# Redesigning a minibinder against the terminase small subunit

The binder covered a largely helical surface of the terminase small subunit, where hydrophobic side chains lay among polar and charged ones. The 73-residue minibinder met this surface with its helices 1 and 3.

Target sequence: MGNCEKNDWTKTKQYRNLKRFMIQDLENAGLNREPYLDMVGQYMAFWVQLQMLNQDINERGICVEYQNGNNQMGVTDNKSVAAAVRVNARMESILASLGYKARALKSGASAASGEDDEL

Starting binder: SSEELTGMLQSAINSLADMEGPDLVRELREALAASGGEASALVKVNQAIMRARPRFFERRVRRSRRRRRRRRR

Predicted structure:
Amino acid sequence: MGNCEKNDWTKTKQYRNLKRFMIQDLENAGLNREPYLDMVGQYMAFWVQLQMLNQDINERGICVEYQNGNNQMGVTDNKSVAAAVRVNARMESILASLGYKARALKSGASAASGEDDEL
Amino acid sequence: SSEELTGMLQSAINSLADMEGPDLVRELREALAASGGEASALVKVNQAIMRARPRFFERRVRRSRRRRRRRRR
């Protein structure tokens, strides 16, 4: 287990700003309540995981070499590449559950009615 | 597999299209299409999506605050 002494991503300005902006955006939409606040918390947990995966990719690269026989060098993916894409997909799913696709479409279609559509 | 990852990224770009302007989305779609499923290109697209989302939320909050200030009179 690598206990990285690197940044605690939860203590960075990027973490605090993103979380604050997401909560403020929920407030503007009238959704600053459970379960939406918990979903922001889950999103931020995945955001931290994504930073750690990107850091691993920066350190080890996208491929690692392994020897698979005489004069044959194999290349395999860094597992963090696939994990990073999958974590990002989970973050997308949370945004969909927070209604961002629907709210973006409704905002365009209901420009005359206003900004709060979830009550 | 690279096909699986490409599909996930395509879905993420489509979701970003609801949140971002067309220039960034077009750039990302072109980059993904040109990638041929190569891992380095997939990572770059994934990271660009990751960086765009905080800016989206920041812009929405700033626009909301400016609208409130304009209605002060």

All structures and effects on binding described here were computational predictions, with no measurements behind them. Each mutant was compared with the baseline, the best design up to that point.

## N to S at position 46

For this helix 3 mutant, the predicted verdict was an impaired binder. N46 had hydrogen-bonded to target N88 and the A84 backbone while packing against V85 and N88. Serine kept only a hydrogen bond to N88, probably because it was too short to do more. The starting design remained the baseline.

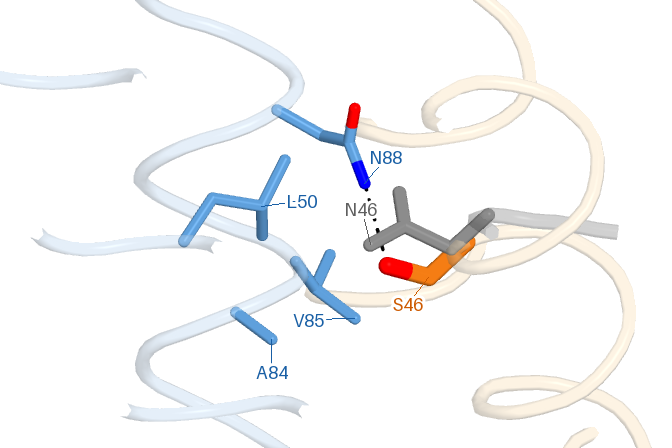
N to S at position 46 near target A84, V85 and N88, with the old side chain gray, the new one orange and target residues blue. Here and below, any dashes link polar atoms that lie close in one sampled model; a bond that most other predictions lack is treated as absent in the text.

## F to G at position 57

When this replacement entered helix 3, predicted binding declined sharply. F57 had rested against target M22, L95 and Y100, whereas glycine only grazed F21. The binder shifted, and its neighboring F56 lost target Y100. Removing the ring probably emptied a hydrophobic site, and glycine may also have loosened the helix.

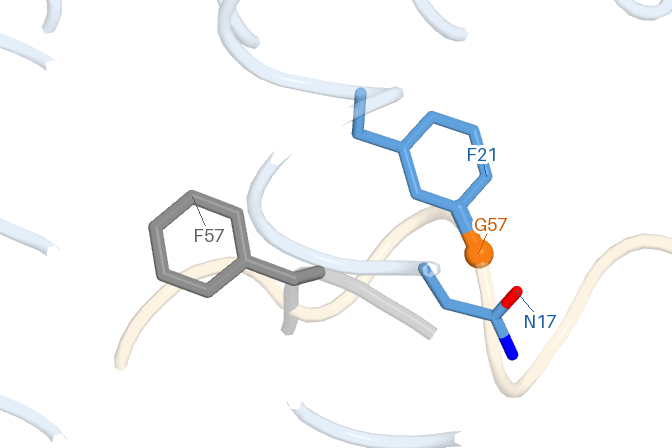
F to G at position 57 near target N17 and F21, with the old binder overlaid on the new pose.

## L to F at position 5 and M to F at position 50

The predicted effect of this pair was much weaker binding. In helix 1, L5 had packed against target A82 and V85, but F5 lay against I57, I62 and V81 as the binder moved. In helix 3, F50 kept methionine's contact with target L50. Either ring might have been too bulky for the original arrangement.

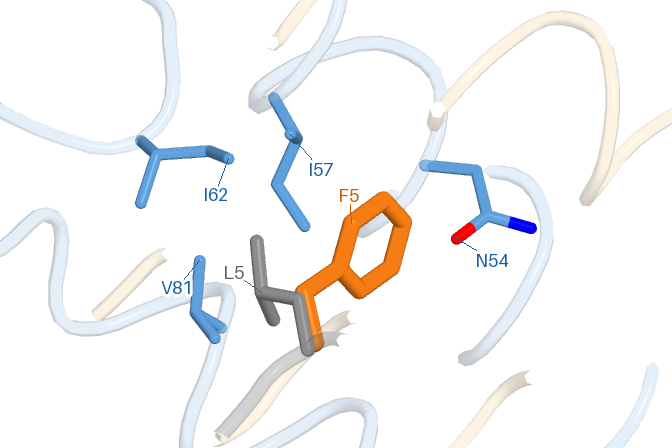
L to F at position 5 near target N54, I57, I62 and V81, with the old binder overlaid on the new pose.

## T to I at position 6 and E to R at position 58

With these replacements, the target was predicted to find the binder a looser partner. Position 6, in helix 1, made no consistent contact in either form. In helix 3, E58 had packed against target F21, which arginine hardly reached. The binder shifted and lost packing against target L18, Q24 and N54, though neither replacement could be blamed alone.

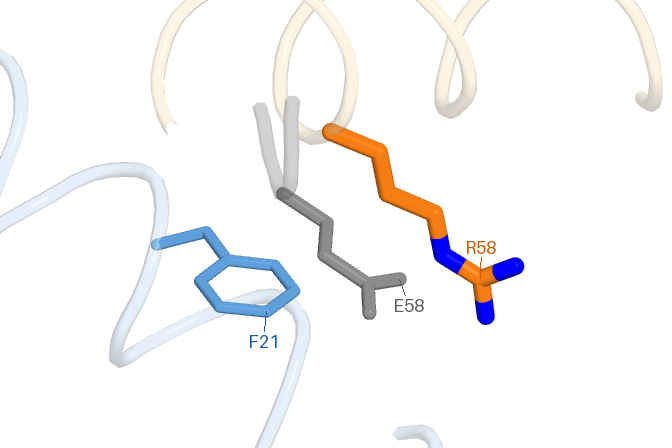
E to R at position 58 beside target F21.

## A to Q at position 12

The computed verdict on this helix 1 mutant was an improved binder. Alanine had only brushed target N88 and E92. Glutamine packed against N88, A89 and E92 and hydrogen-bonded to the V85 backbone. Its length and amide apparently suited a partly polar gap that alanine left unfilled. This mutant became the baseline.

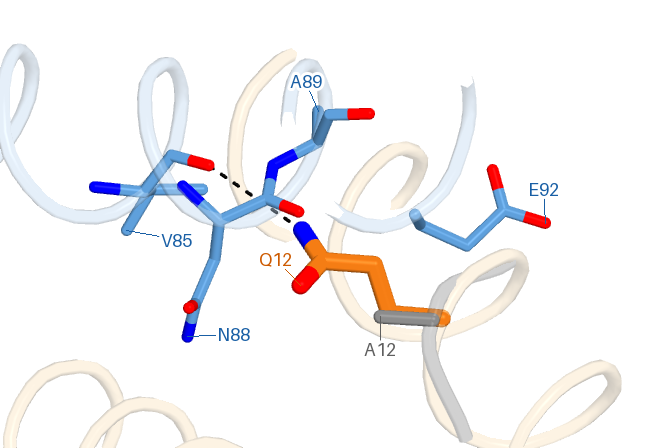
A to Q at position 12 among target V85, N88, A89 and E92.

## R to N at position 53 and E to R at position 58

When both replacements were introduced into helix 3, predicted binding fell steeply. R53 had hydrogen-bonded to the side chain and backbone of target N88 and packed against E92, while E58 had lain against target F21. The mutant could not be placed reliably on the target. Asparagine may have lacked arginine's reach, but R58 had also appeared in an earlier impaired mutant.

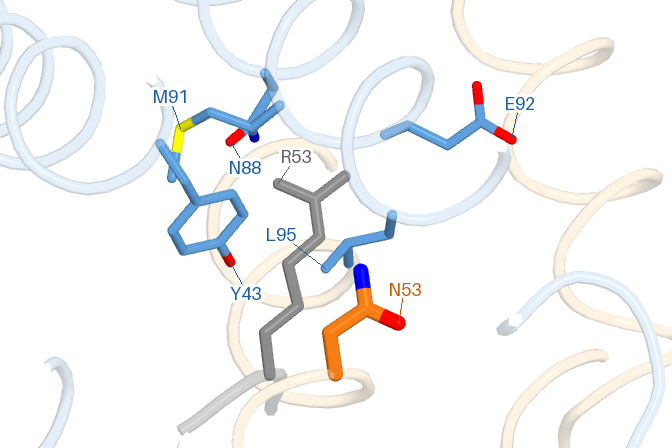
R to N at position 53, overlaid on the earlier pose near target Y43, N88, M91, E92 and L95.

## R to L at position 68

This replacement, late in helix 3, was expected to leave binding neither stronger nor weaker. R68 had hydrogen-bonded to target N28, while leucine found no lasting contact. That peripheral bond apparently contributed little, and the baseline was retained.

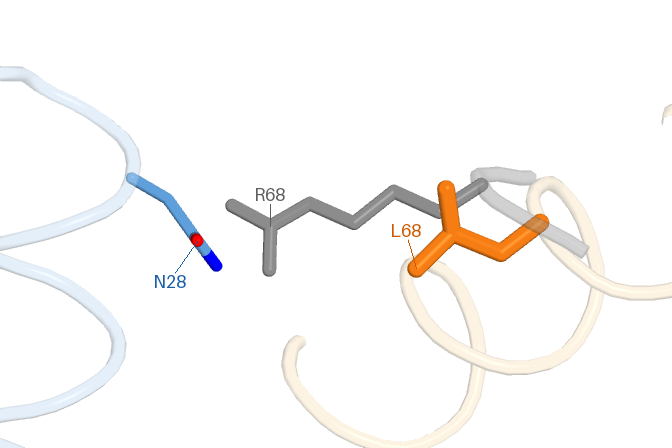
R to L at position 68 near target N28.

## R to F at position 53

With this replacement in helix 3, the binder was modelled as a much looser partner. Phenylalanine packed against target Y43 and L95, but arginine's hydrogen bonds to N88 and packing against E92 were gone, and the binder shifted. This site seemed to need a long hydrogen-bond donor, a role the ring could not fill.

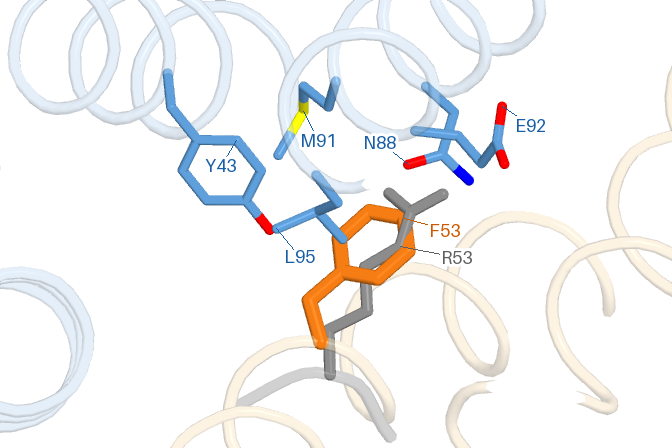
R to F at position 53 among target Y43, N88, M91, E92 and L95.

## M to F at position 19 and V to A at position 61

The predicted verdict on this pair was a severely impaired binder. M19, in helix 1, had lightly touched target L95 and Y100, and V61, in helix 3, had packed against target F21 and Q24. No dependable arrangement of the complex emerged. Crowding at 19 and lost packing at 61 were both possible causes.

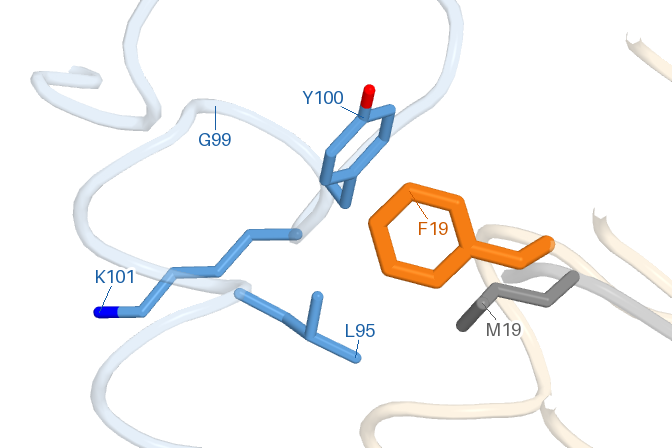
M to F at position 19, overlaid on the earlier pose near target L95, G99, Y100 and K101.

## A to F at position 39 and F to I at position 57

When these helix 3 replacements were combined, predicted binding declined. F39 added target D77 and V81 to alanine's contact with I62. Isoleucine at 57 kept target M22 and Y100 but exchanged L95 for F21. The branched side chain may have filled this site less well than the ring, although its effect was not isolated.

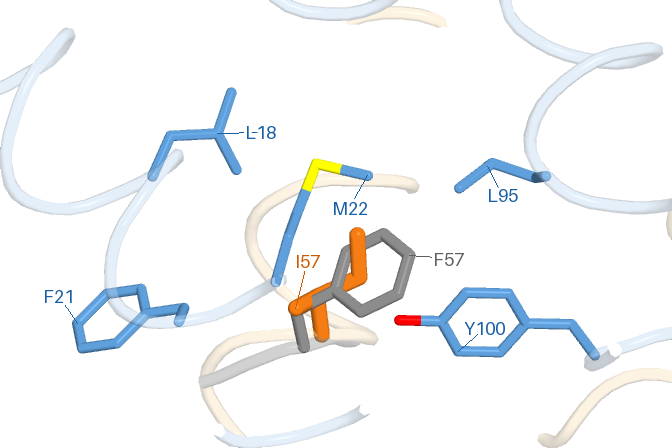
F to I at position 57 among target L18, F21, M22, L95 and Y100.

## A to F at position 39 and Q to E at position 47

The computed effect of these helix 3 replacements was far weaker binding. A39 had packed against target I62, and Q47 against target N54. The mutant's position on the target was uncertain, so contacts could not show whether the added bulk or the new charge was responsible.

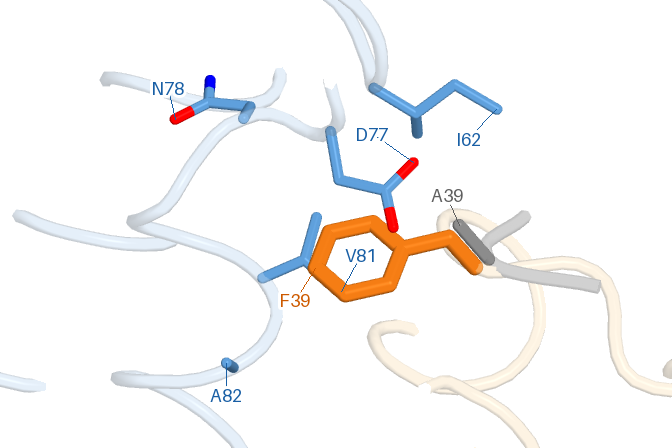
A to F at position 39, overlaid on the earlier pose near target I62, D77, N78, V81 and A82.

## L to V at position 5 and R to I at position 68

Given this pair, the target was predicted to find the binder a far looser partner. L5, in helix 1, had contacted target A82 and V85, and R68, in helix 3, had bonded to target N28. No reliable complex was obtained. Since leucine had been tolerated at 68, suspicion fell mainly on the shorter valine at 5.

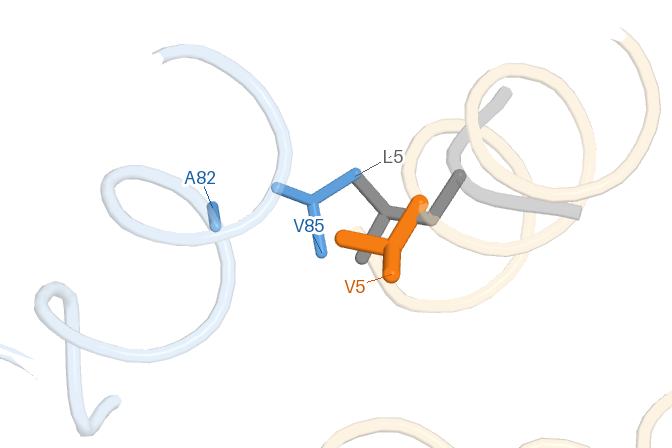
L to V at position 5 near target A82 and V85.

## R to K at position 68

For this helix 3 mutant, the computed verdict was an equivalent binder. Lysine kept the positive charge but only grazed target N28, giving up arginine's hydrogen bond. That bond again seemed dispensable, and the baseline stood.

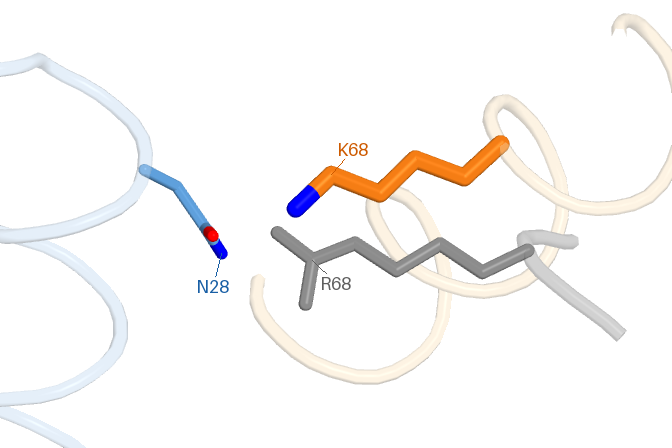
R to K at position 68 near target N28.

## R to K at position 60

When this replacement was made in helix 3, predicted binding declined. Lysine preserved the salt bridge and packing with target D25 but lost arginine's contact with Y100. Binder R65 also came near the like-charged target R20. Charge alone appeared insufficient, perhaps because arginine's broad, flat tip offered more packing surface.

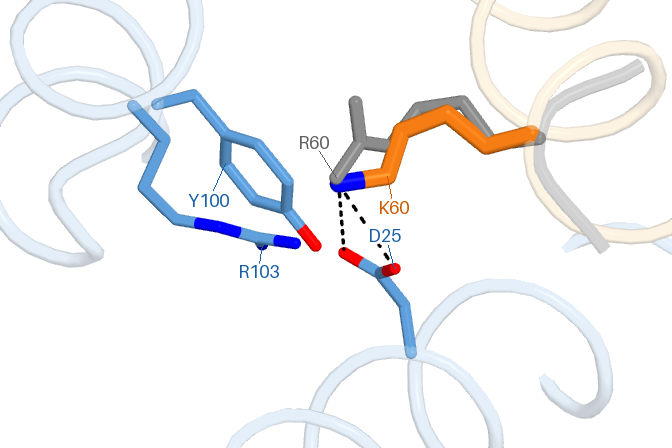
R to K at position 60 near target D25, Y100 and R103.

## L to W at position 5 and E to I at position 58

The expected effect of this pair was much weaker binding. L5, in helix 1, had met target A82 and V85, and E58, in helix 3, had met target F21. The mutant found no convincing placement. Tryptophan may have been too large for leucine's site, but a contribution from I58 could not be excluded.

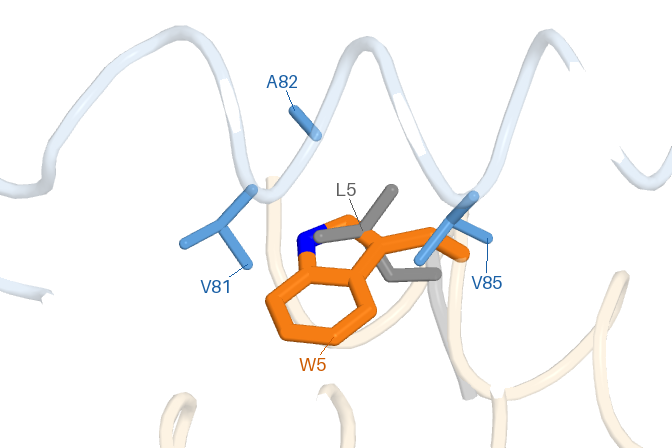
L to W at position 5, overlaid on the earlier pose near target V81, A82 and V85.

## S to A at position 15 and R to E at position 60

With these replacements, the binder was predicted to be a looser partner. In helix 1, alanine still packed against target E92 but lacked serine's hydrogen bond. In helix 3, E60 lay against target F21, abandoning Y100 and the salt bridge with D25, whose charge it now shared. A new salt bridge between binder D18 and target K101 apparently did not offset these losses.

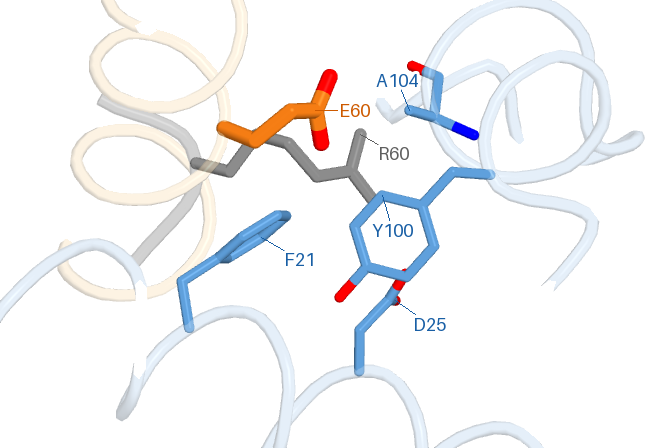
R to E at position 60 near target F21, D25, Y100 and A104.

## A to G at position 17 and P to F at position 54

The predicted verdict on this pair was an improved binder. Position 17, in helix 1, had no regular target contact before or after. In helix 3, P54 had packed against target L18, whereas F54 spread across Q14, L18 and F21. Binder Q47 also gained a hydrogen bond to target N54, while binder R60 lost target Y100. Broader packing and removal of a helical proline were plausible explanations, though untested separately from G17. Both replacements entered the baseline.

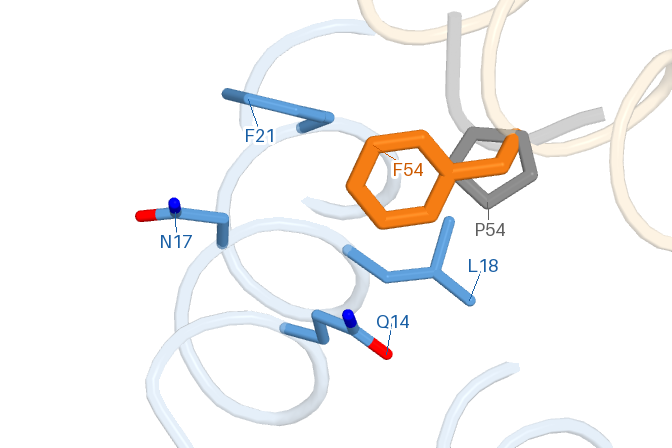
P to F at position 54 near target Q14, N17, L18 and F21.

## A to V at position 39 and F to I at position 57

When these replacements were introduced into helix 3, modelled binding declined. V39 reached target V81 as well as I62. Isoleucine at 57 kept target L18, L95 and Y100 but lost M22, and the salt bridge between binder E4 and target R86 disappeared. As before, either enlarging residue 39 or removing the ring could have been responsible.

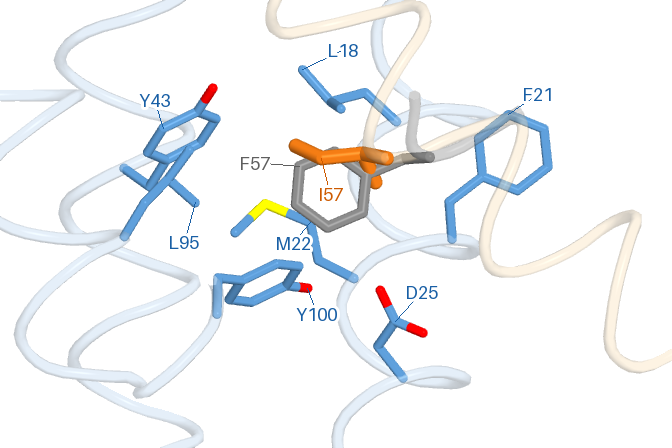
F to I at position 57 among target L18, F21, M22, D25, Y43, L95 and Y100.

## D to N at position 18 and V to F at position 61

The predicted effect of this pair was stronger binding. In helix 1, N18 kept aspartate's packing against target K101 and added a hydrogen bond to its backbone, plausibly because an amide can donate one. In helix 3, F61 extended valine's contacts with target F21 and Q24 to include R20. Either change could have helped, and both were carried forward.

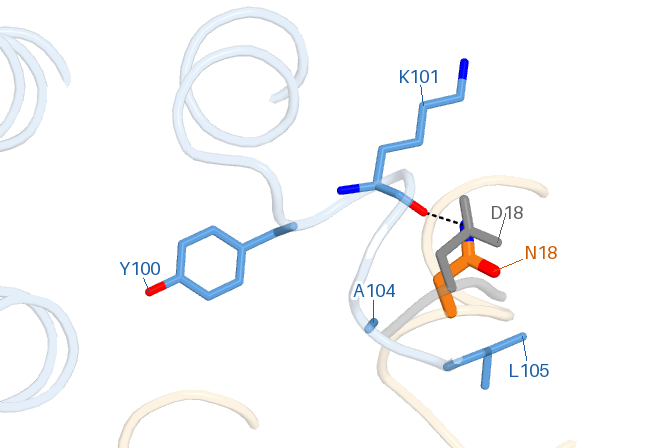
D to N at position 18 near target Y100, K101, A104 and L105.

## The resulting design

This last mutant was the best overall, with a confidently modelled interface and far better predicted binding than the starting design. It carried the replacements Q12, G17, N18, F54 and F61.

Final binder: SSEELTGMLQSQINSLGNMEGPDLVRELREALAASGGEASALVKVNQAIMRARFRFFERRFRRSRRRRRRRRR

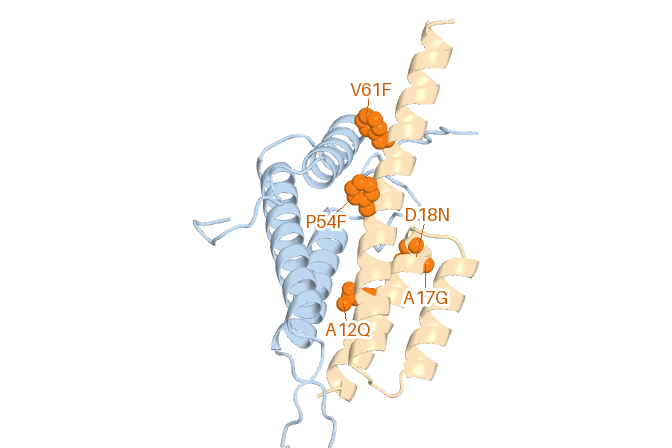
The final complex, with the target pale blue, the binder pale orange and side chains differing from the start as orange spheres.

## What the predictions favored

On the target patch formed by L18, F21, M22, L95 and Y100, the predictions favored aromatic packing. Binder F57 had the most direct support, while F54 and F61 each arrived in an improved double mutant.

Around target N88 and E92, they favored polar side chains with enough reach: binder Q12, N46 and R53. Arginine at binder position 60, opposite target D25, was preferred to lysine. N18 near target K101 was part of an improved pair, whereas binder position 68 tolerated both leucine and lysine.

The changes to avoid were removing the ring at 57, shortening residue 46, and exchanging R53 for a hydrophobic ring. The predictions also favored keeping binder L5 against target A82 and V85, A39 against target I62, and E58 against target F21, although those positions were only ever changed in pairs. Added bulk was therefore no general remedy: the favored designs placed rings by the target's hydrophobic patch and kept hydrogen-bonding side chains by its polar one.